Client: The target is a GIY-YIG domain-containing protein from Alphaproteobacteria, possibly just one domain of it: MPIIGNKLAFTRKNIDNAPDEPGVYALYVGGHLIYYGQSKTSIRRDLRDHLAGGMGECTAIATIYDRELALKPPTRQRDLLDEYKRAYGVLPHCNAEALNK

Its site spans helices, strands and loops. My starting antibody Fv is: VH: EVQLQESGPSLVKPSQTLSLTCSVTGDSKSIGFWSWIRKFPGNKLEYMGYILDGSFALYHPSLKSRISITRDTSKNQHYLQLSSVTTEDTATYYCANVSNKYWGEGTLVTVSA VL: DIVLTQSPATLSVTPGDSVSLSCRASQSVEGRLHWYQQKSHESPRLLIKYASQLESGIPSRFSGSGSGTDFTLSINSVETEDFGMYFCQQRFSDPWTFGGGTKLEIK

Backbone model:
Amino acid sequence: MPIIGNKLAFTRKNIDNAPDEPGVYALYVGGHLIYYGQSKTSIRRDLRDHLAGGMGECTAIATIYDRELALKPPTRQRDLLDEYKRAYGVLPHCNAEALNK
Amino acid sequence: EVQLQESGPSLVKPSQTLSLTCSVTGDSKSIGFWSWIRKFPGNKLEYMGYILDGSFALYHPSLKSRISITRDTSKNQHYLQLSSVTTEDTATYYCANVSNKYWGEGTLVTVSA
Amino acid sequence: DIVLTQSPATLSVTPGDSVSLSCRASQSVEGRLHWYQQKSHESPRLLIKYASQLESGIPSRFSGSGSGTDFTLSINSVETEDFGMYFCQQRFSDPWTFGGGTKLEIK
């Protein structure tokens, strides 16, 4: 099951209101999913790092995000990635790039 | 290090389709998205659009009806097609990665009868 | 579309001067504002990313500041190789747009 929630503009204003809690998040460019991420500690911190280019150039071009609190963020991220790969035959672009590094 | 090089005609007649190729050489593993930018006479730059891995492209709304950006991953090339050109499409065309760190040399395309 | 207005259009200086180039956005682009240099007969070169981050290989005399709608590119002690066009670009909202440019020329 994909992340269910309201997609938000990928802006400092919106990210500053994101949960300071464990969970998962999705990053999009032009409506196209490019990355599923997870944080064991803080969705907000991870989203801030992506916005500033601190997690690489691939995700820094995101324009929309979504997020979900999760008790087991790595497990939830894996499930999201597996579902995406079953549907499309590949990982989201920036997840695939991260593995190649 | 990554090198980009545009190729294609330098002169196109009005109403024809402008077709350009960007050839990418060098270590491009860290570059995920590929784009086309053009510079009009008078130094106006326009971000035309980009493509990721040949599966998704996003275009400037003013070009959406006549632009196509595609990619051949096996040749490490990406392509621009711009249909129904007019003299207003005369510009220097650049290929680049989406973050615009790596640029091709640019190619002047003149649209003239 | 977000309009980026660069001022001045032309800036005439002597090598050794320090200068500031302005880029103003029609609405907030937060920190997703980038600066490029383009010399005659060359491709644009990325100088500053995310308003203030100096790109690798760019001389430290270049710096960037600002957020929201008002951004500045500063060049401390202009050198002869710095003359040319300077463009700002926002990658905050589609379509991504460039400013009209500032020409830095020798006085």

Consultant: Every structure, and every call on whether binding rises, falls or holds, is computed rather than measured. Numbering is sequential along each chain, and residues not marked VH or VL are the target's.

Client: In the first round, if VL S93G were made, would predicted binding suffer?

Consultant: Yes, it would, and the complex cannot be modelled reliably. This CDR-L3 serine has no lasting target contact, so contacts don't explain the loss. Glycine may loosen the loop.

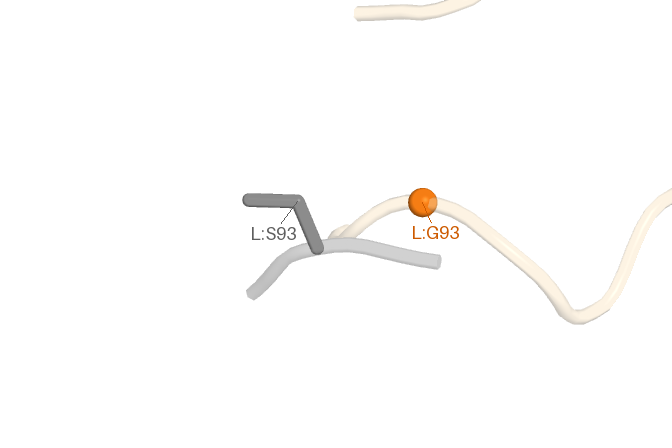
VL S93G, with no target residue near enough to draw; close-ups show old side chains in gray, new ones in orange and target residues in blue. Each close-up shows one of several predicted models, with close polar atoms joined by dashes; the text follows the consensus of the predictions, so the two can differ.

Client: Does VH S99P give the target a stronger partner than the running best?

Consultant: Yes, a stronger one is predicted, so it carries forward. The CDR-H3 serine hydrogen-bonds to E57, while proline only grazes I61. VH L52 gains contact with H93, but several other contacts fade. Proline may help by stiffening the loop.

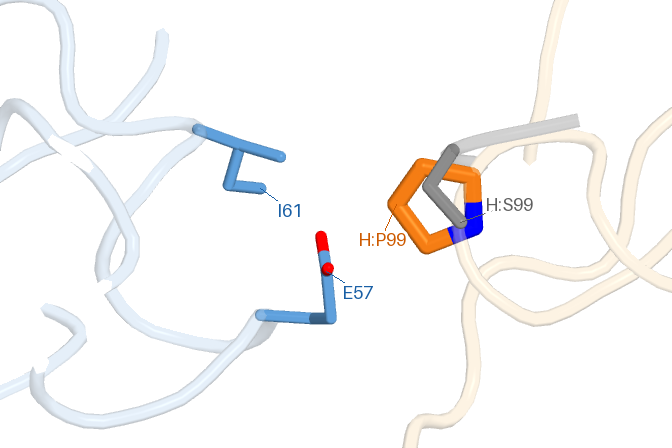
VH S99P with target E57 and I61.

Client: What consequence does VH L52G/D53L with VL R32L have?

Consultant: Predicted binding becomes far weaker, with no dependable placement. Both CDR-H2 residues originally lie against H93, the aspartate also hydrogen-bonding to it. VL R32, in CDR-L1, touches F10 and L51 and bonds to the A60 backbone. The replacements cannot make those side-chain bonds, but this round cannot apportion blame.

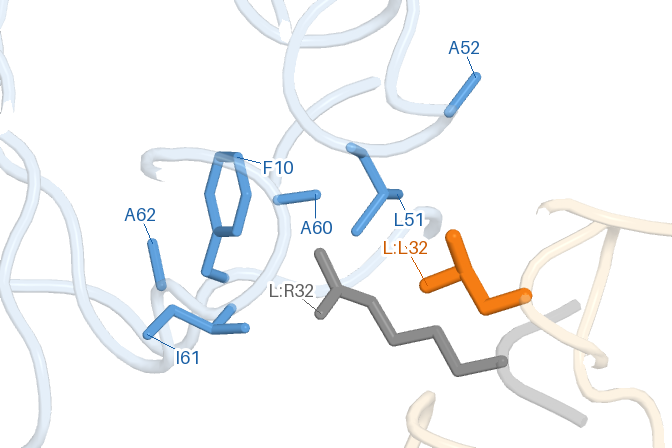
VL R32L with target F10, L51 and A60–A62.

Client: Judge the VH S30D variant: does binding drop?

Consultant: No, it holds about steady in the prediction, and the running best stays. Serine and aspartate alike only brush E97, suggesting this CDR-H1 position is peripheral. VL Y50 picks up contact with A52, without evident benefit.

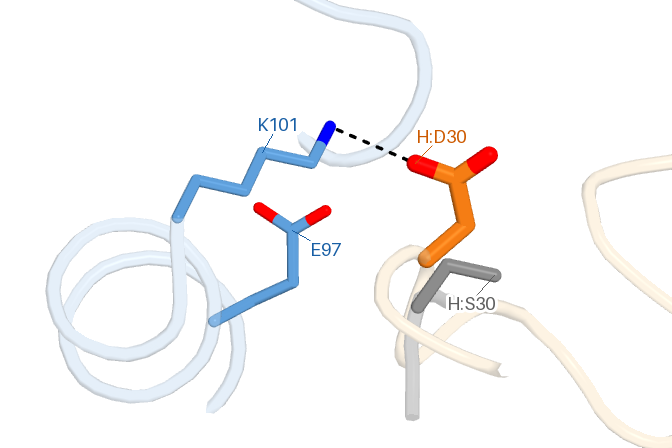
VH S30D with target E97 and K101.

Client: What verdict would you give VH L52D?

Consultant: Very unfavourable; predicted binding falls sharply and the binder's position becomes uncertain. Leucine rests against H93. Aspartate offers less nonpolar surface and probably pays a price for burying its charge.

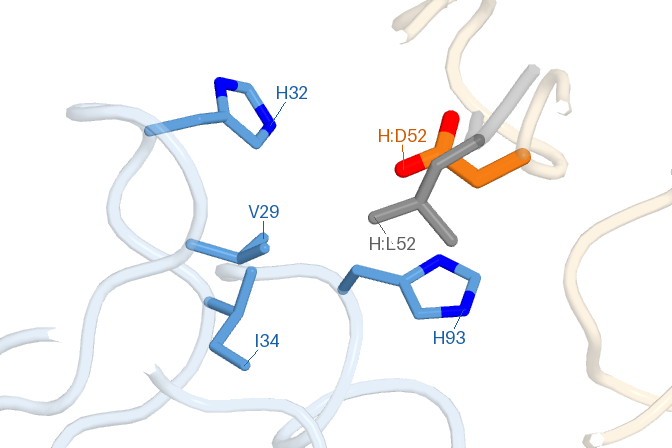
VH L52D, laid onto the earlier design's pose, with target V29, H32, I34 and H93.

Client: Say whether VH F56M hurts or helps.

Consultant: It hurts predicted binding, leaving no trustworthy model of the complex. The CDR-H2 phenylalanine covers G30 and H32. Methionine is also hydrophobic, so the flat, rigid ring is probably what suits this patch.

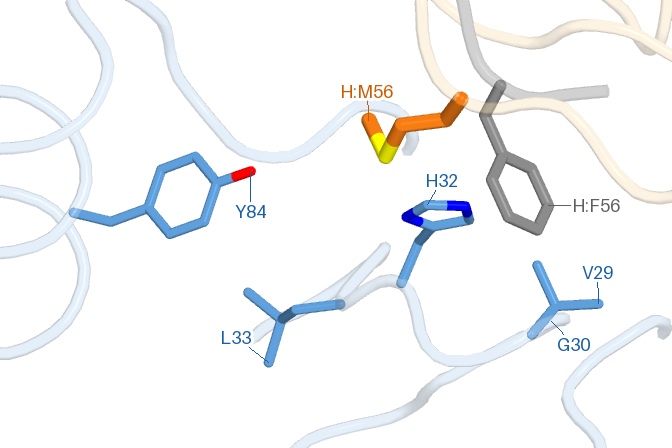
VH F56M with target V29, G30 and H32.

Client: If VH D53L were made alone, would binding suffer?

Consultant: Yes, severely in the prediction, with no settled binding mode. Aspartate touches and hydrogen-bonds to H93. Leucine is similarly shaped but nonpolar, which suggests the histidine needs a polar partner here.

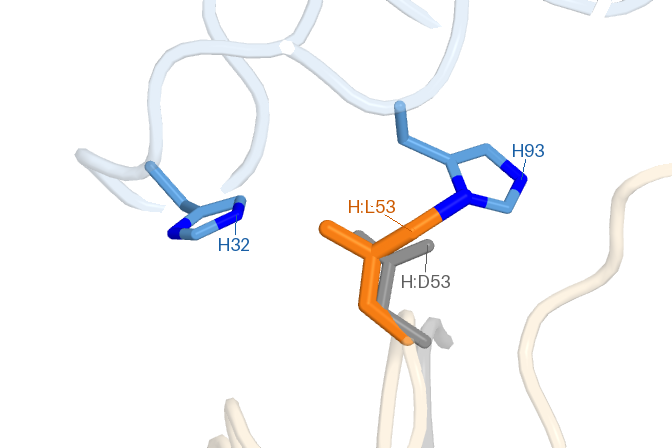
VH D53L with target H32 and H93.

Client: Could you check whether VL R32F makes a stronger partner?

Consultant: It is predicted to make a far weaker one, without a reliable fit. Arginine lies against F10 and L51 while donating a hydrogen bond to the A60 backbone. Phenylalanine supplies bulk but no donor.

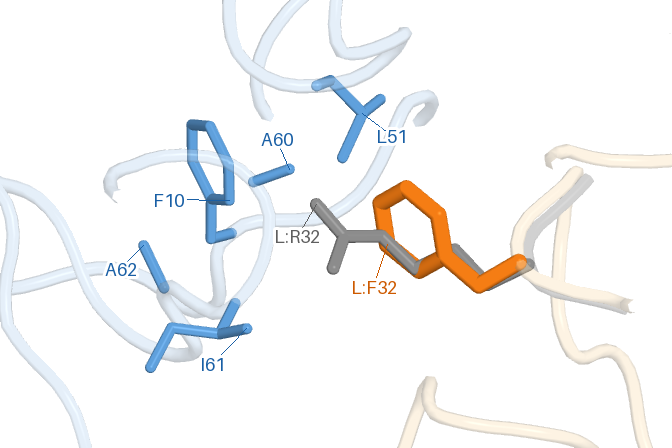
VL R32F, laid onto the earlier design's pose, with target F10, L51 and A60.

Client: And what consequence does VL R32S have?

Consultant: Expected binding becomes much weaker, and placement is again uncertain. Serine can donate a hydrogen bond, but is probably too short to reach A60 or cover L51. The position seems to need both length and polarity.

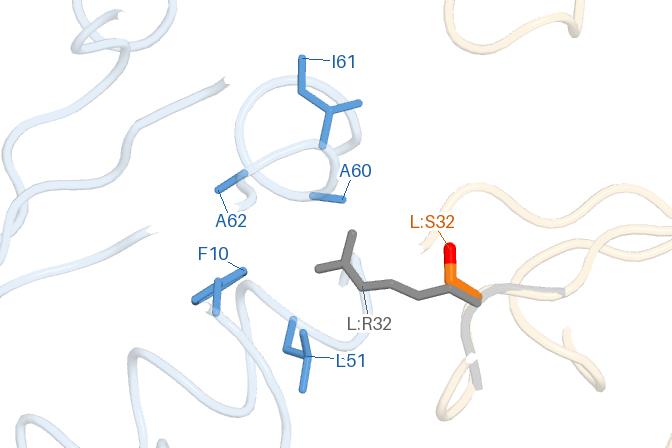
VL R32S, laid onto the earlier design's pose, with target F10, L51 and A60.

Client: Judge VH S30R/P99V with VL F92T: does binding drop?

Consultant: No, computed binding is about level, so none carries forward. VH R30 loses the faint E97 contact, and VH V99 leans on E57 instead of grazing I61. In CDR-L3, VL T92 gives up phenylalanine's contact with T11 and just skims T63. VH L58 also meets G30. Gains and losses may be cancelling.

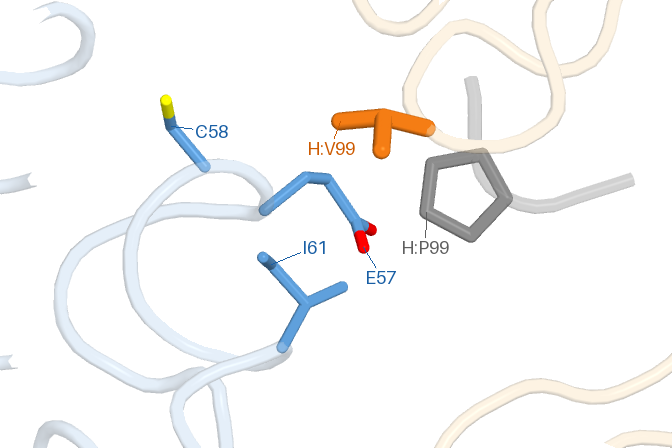
VH P99V with target E57, C58 and I61.

Client: What is your verdict on VH F33I?

Consultant: Very favourable; predicted binding rises greatly, making this the running best. Both side chains contact I61 from CDR-H1, but now the VH G32 backbone hydrogen-bonds to H93, VH Y50 reaches I61 and VH V98 meets E57. The smaller, branched side chain plausibly lets its neighbours settle closer.

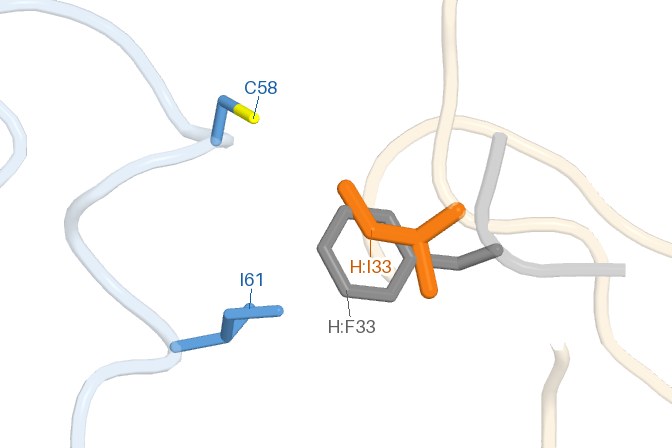
VH F33I with target C58 and I61.

Client: Does VH G32Q with VL R32F/Y50R hurt or help?

Consultant: It hurts predicted binding badly, and no convincing complex emerges. VH G32 had its backbone bond to H93, and VL R32 its bond to A60. VL Y50, in CDR-L2, lay over A52, G53 and E57, hydrogen-bonding to the last. VL R32F was already damaging alone, so the other substitutions cannot be judged.

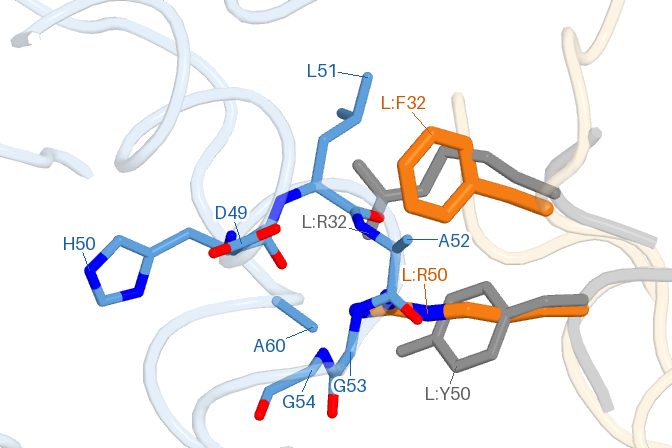
VL Y50R/R32F, laid onto the earlier design's pose, with target L51, A52, G53 and A60.

Client: If VL E30D/Q53R/F92H were made, would binding suffer?

Consultant: No, it is predicted to improve, and all three carry forward. In CDR-L1, VL D30 keeps the bond to the R12 backbone, loses the one to K13, and trades T11 contact for L51. In CDR-L2, VL R53 keeps the A52 backbone bond and adds contact with G53. VL H92 still meets T11.

Nearby, VL R32 gains backbone bonds to F10 and A62, and VL Y50 reaches A60, though VH Y50 and VH V98 lose contacts. No single substitution can be credited from this round.

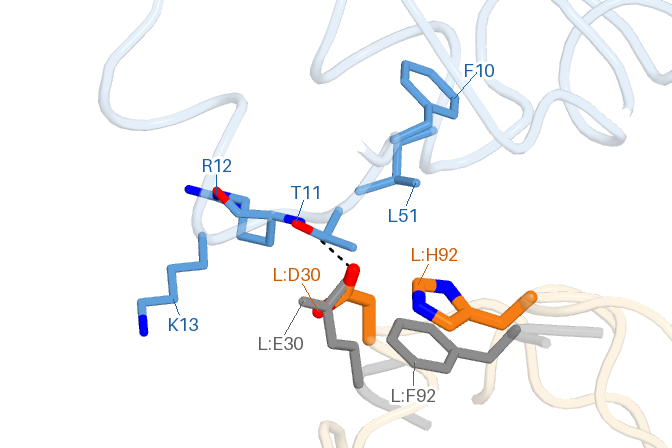
VL E30D/F92H with target T11, R12, K13 and L51.

Client: Would the reversal VL D30E give the target a stronger partner?

Consultant: No, a far weaker one is predicted. Glutamate still bonds to the R12 backbone but shifts from L51 to T11. VL R32 loses its F10 bond, and VH I31 loses contact with E57 and C58. With the charge unchanged, length seems decisive: in this background, the shorter aspartate may seat the binder better.

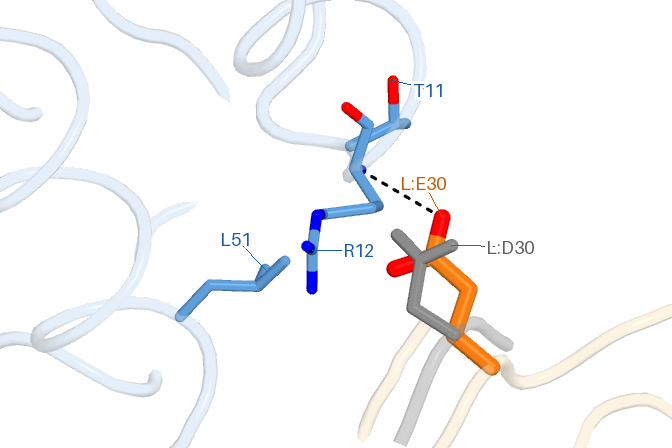
VL D30E with target T11, R12 and L51.

Client: What consequence does VL R53K have?

Consultant: Essentially none; modelled binding is unchanged, and arginine stays. Lysine keeps the A52 backbone bond while losing the G53 contact, which therefore seems dispensable.

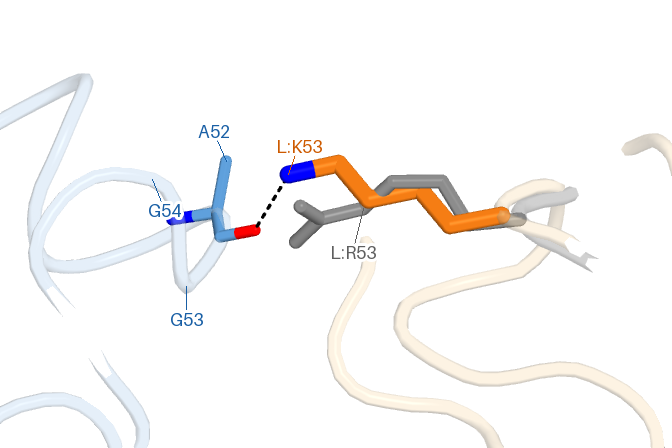
VL R53K with target A52, G53 and G54.

Client: Judge VH D53N with VL R32Y/Y50I: does binding drop?

Consultant: Yes, predicted binding drops steeply, and the arrangement cannot be pinned down. VH D53 rested on H93, VL R32 bonded to the F10, A60 and A62 backbones, and VL Y50 covered A52, G53, E57 and A60. Isoleucine cannot keep the tyrosine's E57 hydrogen bond. Earlier rounds make losing the arginine a likely cause, but nothing isolates it here.

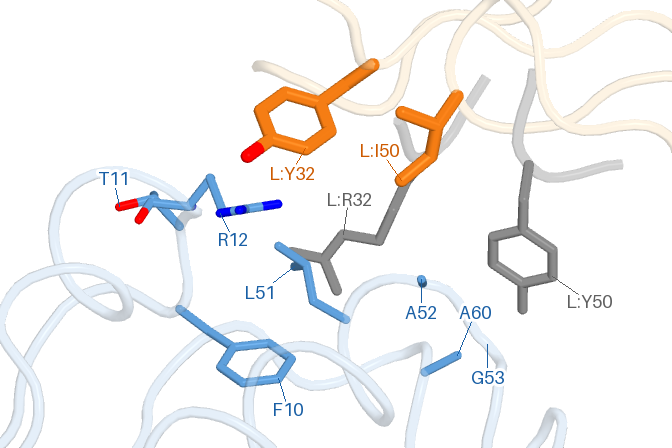
VL R32Y/Y50I, laid onto the earlier design's pose, with target F10, L51, A52, G53 and A60.

Client: Which design is best overall?

Consultant: The one with VH F33I/S99P and VL E30D/Q53R/F92H. It is predicted to bind far better than the start, with a confidently modelled interface: VH: EVQLQESGPSLVKPSQTLSLTCSVTGDSKSIGIWSWIRKFPGNKLEYMGYILDGSFALYHPSLKSRISITRDTSKNQHYLQLSSVTTEDTATYYCANVPNKYWGEGTLVTVSA VL: DIVLTQSPATLSVTPGDSVSLSCRASQSVDGRLHWYQQKSHESPRLLIKYASRLESGIPSRFSGSGSGTDFTLSINSVETEDFGMYFCQQRHSDPWTFGGGTKLEIK

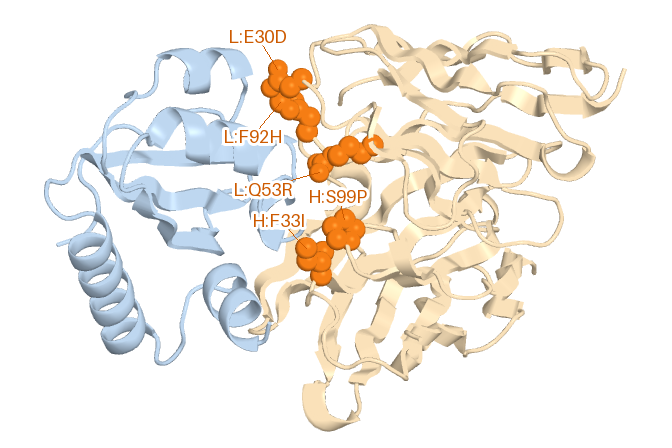
The final complex, with the target pale blue, the binder pale orange and side chains differing from the start as orange spheres.

Client: So what does this target want from a binder?

Consultant: The predictions favor polar partners for its exposed backbone: arginine at VL 32 for F10, A60 and A62, aspartate at VL 30 for R12, and arginine or lysine at VL 53 for A52. E57 is met by VL Y50 and by salt bridges from VL K49 and VL R91, though none was tested alone.

At I61, they favor compact, hydrophobic isoleucine at VH 33, alongside VL W96, and proline over serine at VH 99. H93 is best served by leucine at VH 52 and aspartate at VH 53, with the VH G32 backbone bonding to it. V29 and H32 suit an aromatic ring at VH 56. VH 30 appears tolerant.

They argue against replacing VL R32, lengthening VL D30, putting an acid at VH 52 or a hydrophobe at VH 53, and introducing flexible methionine at VH 56 or glycine at VL 93.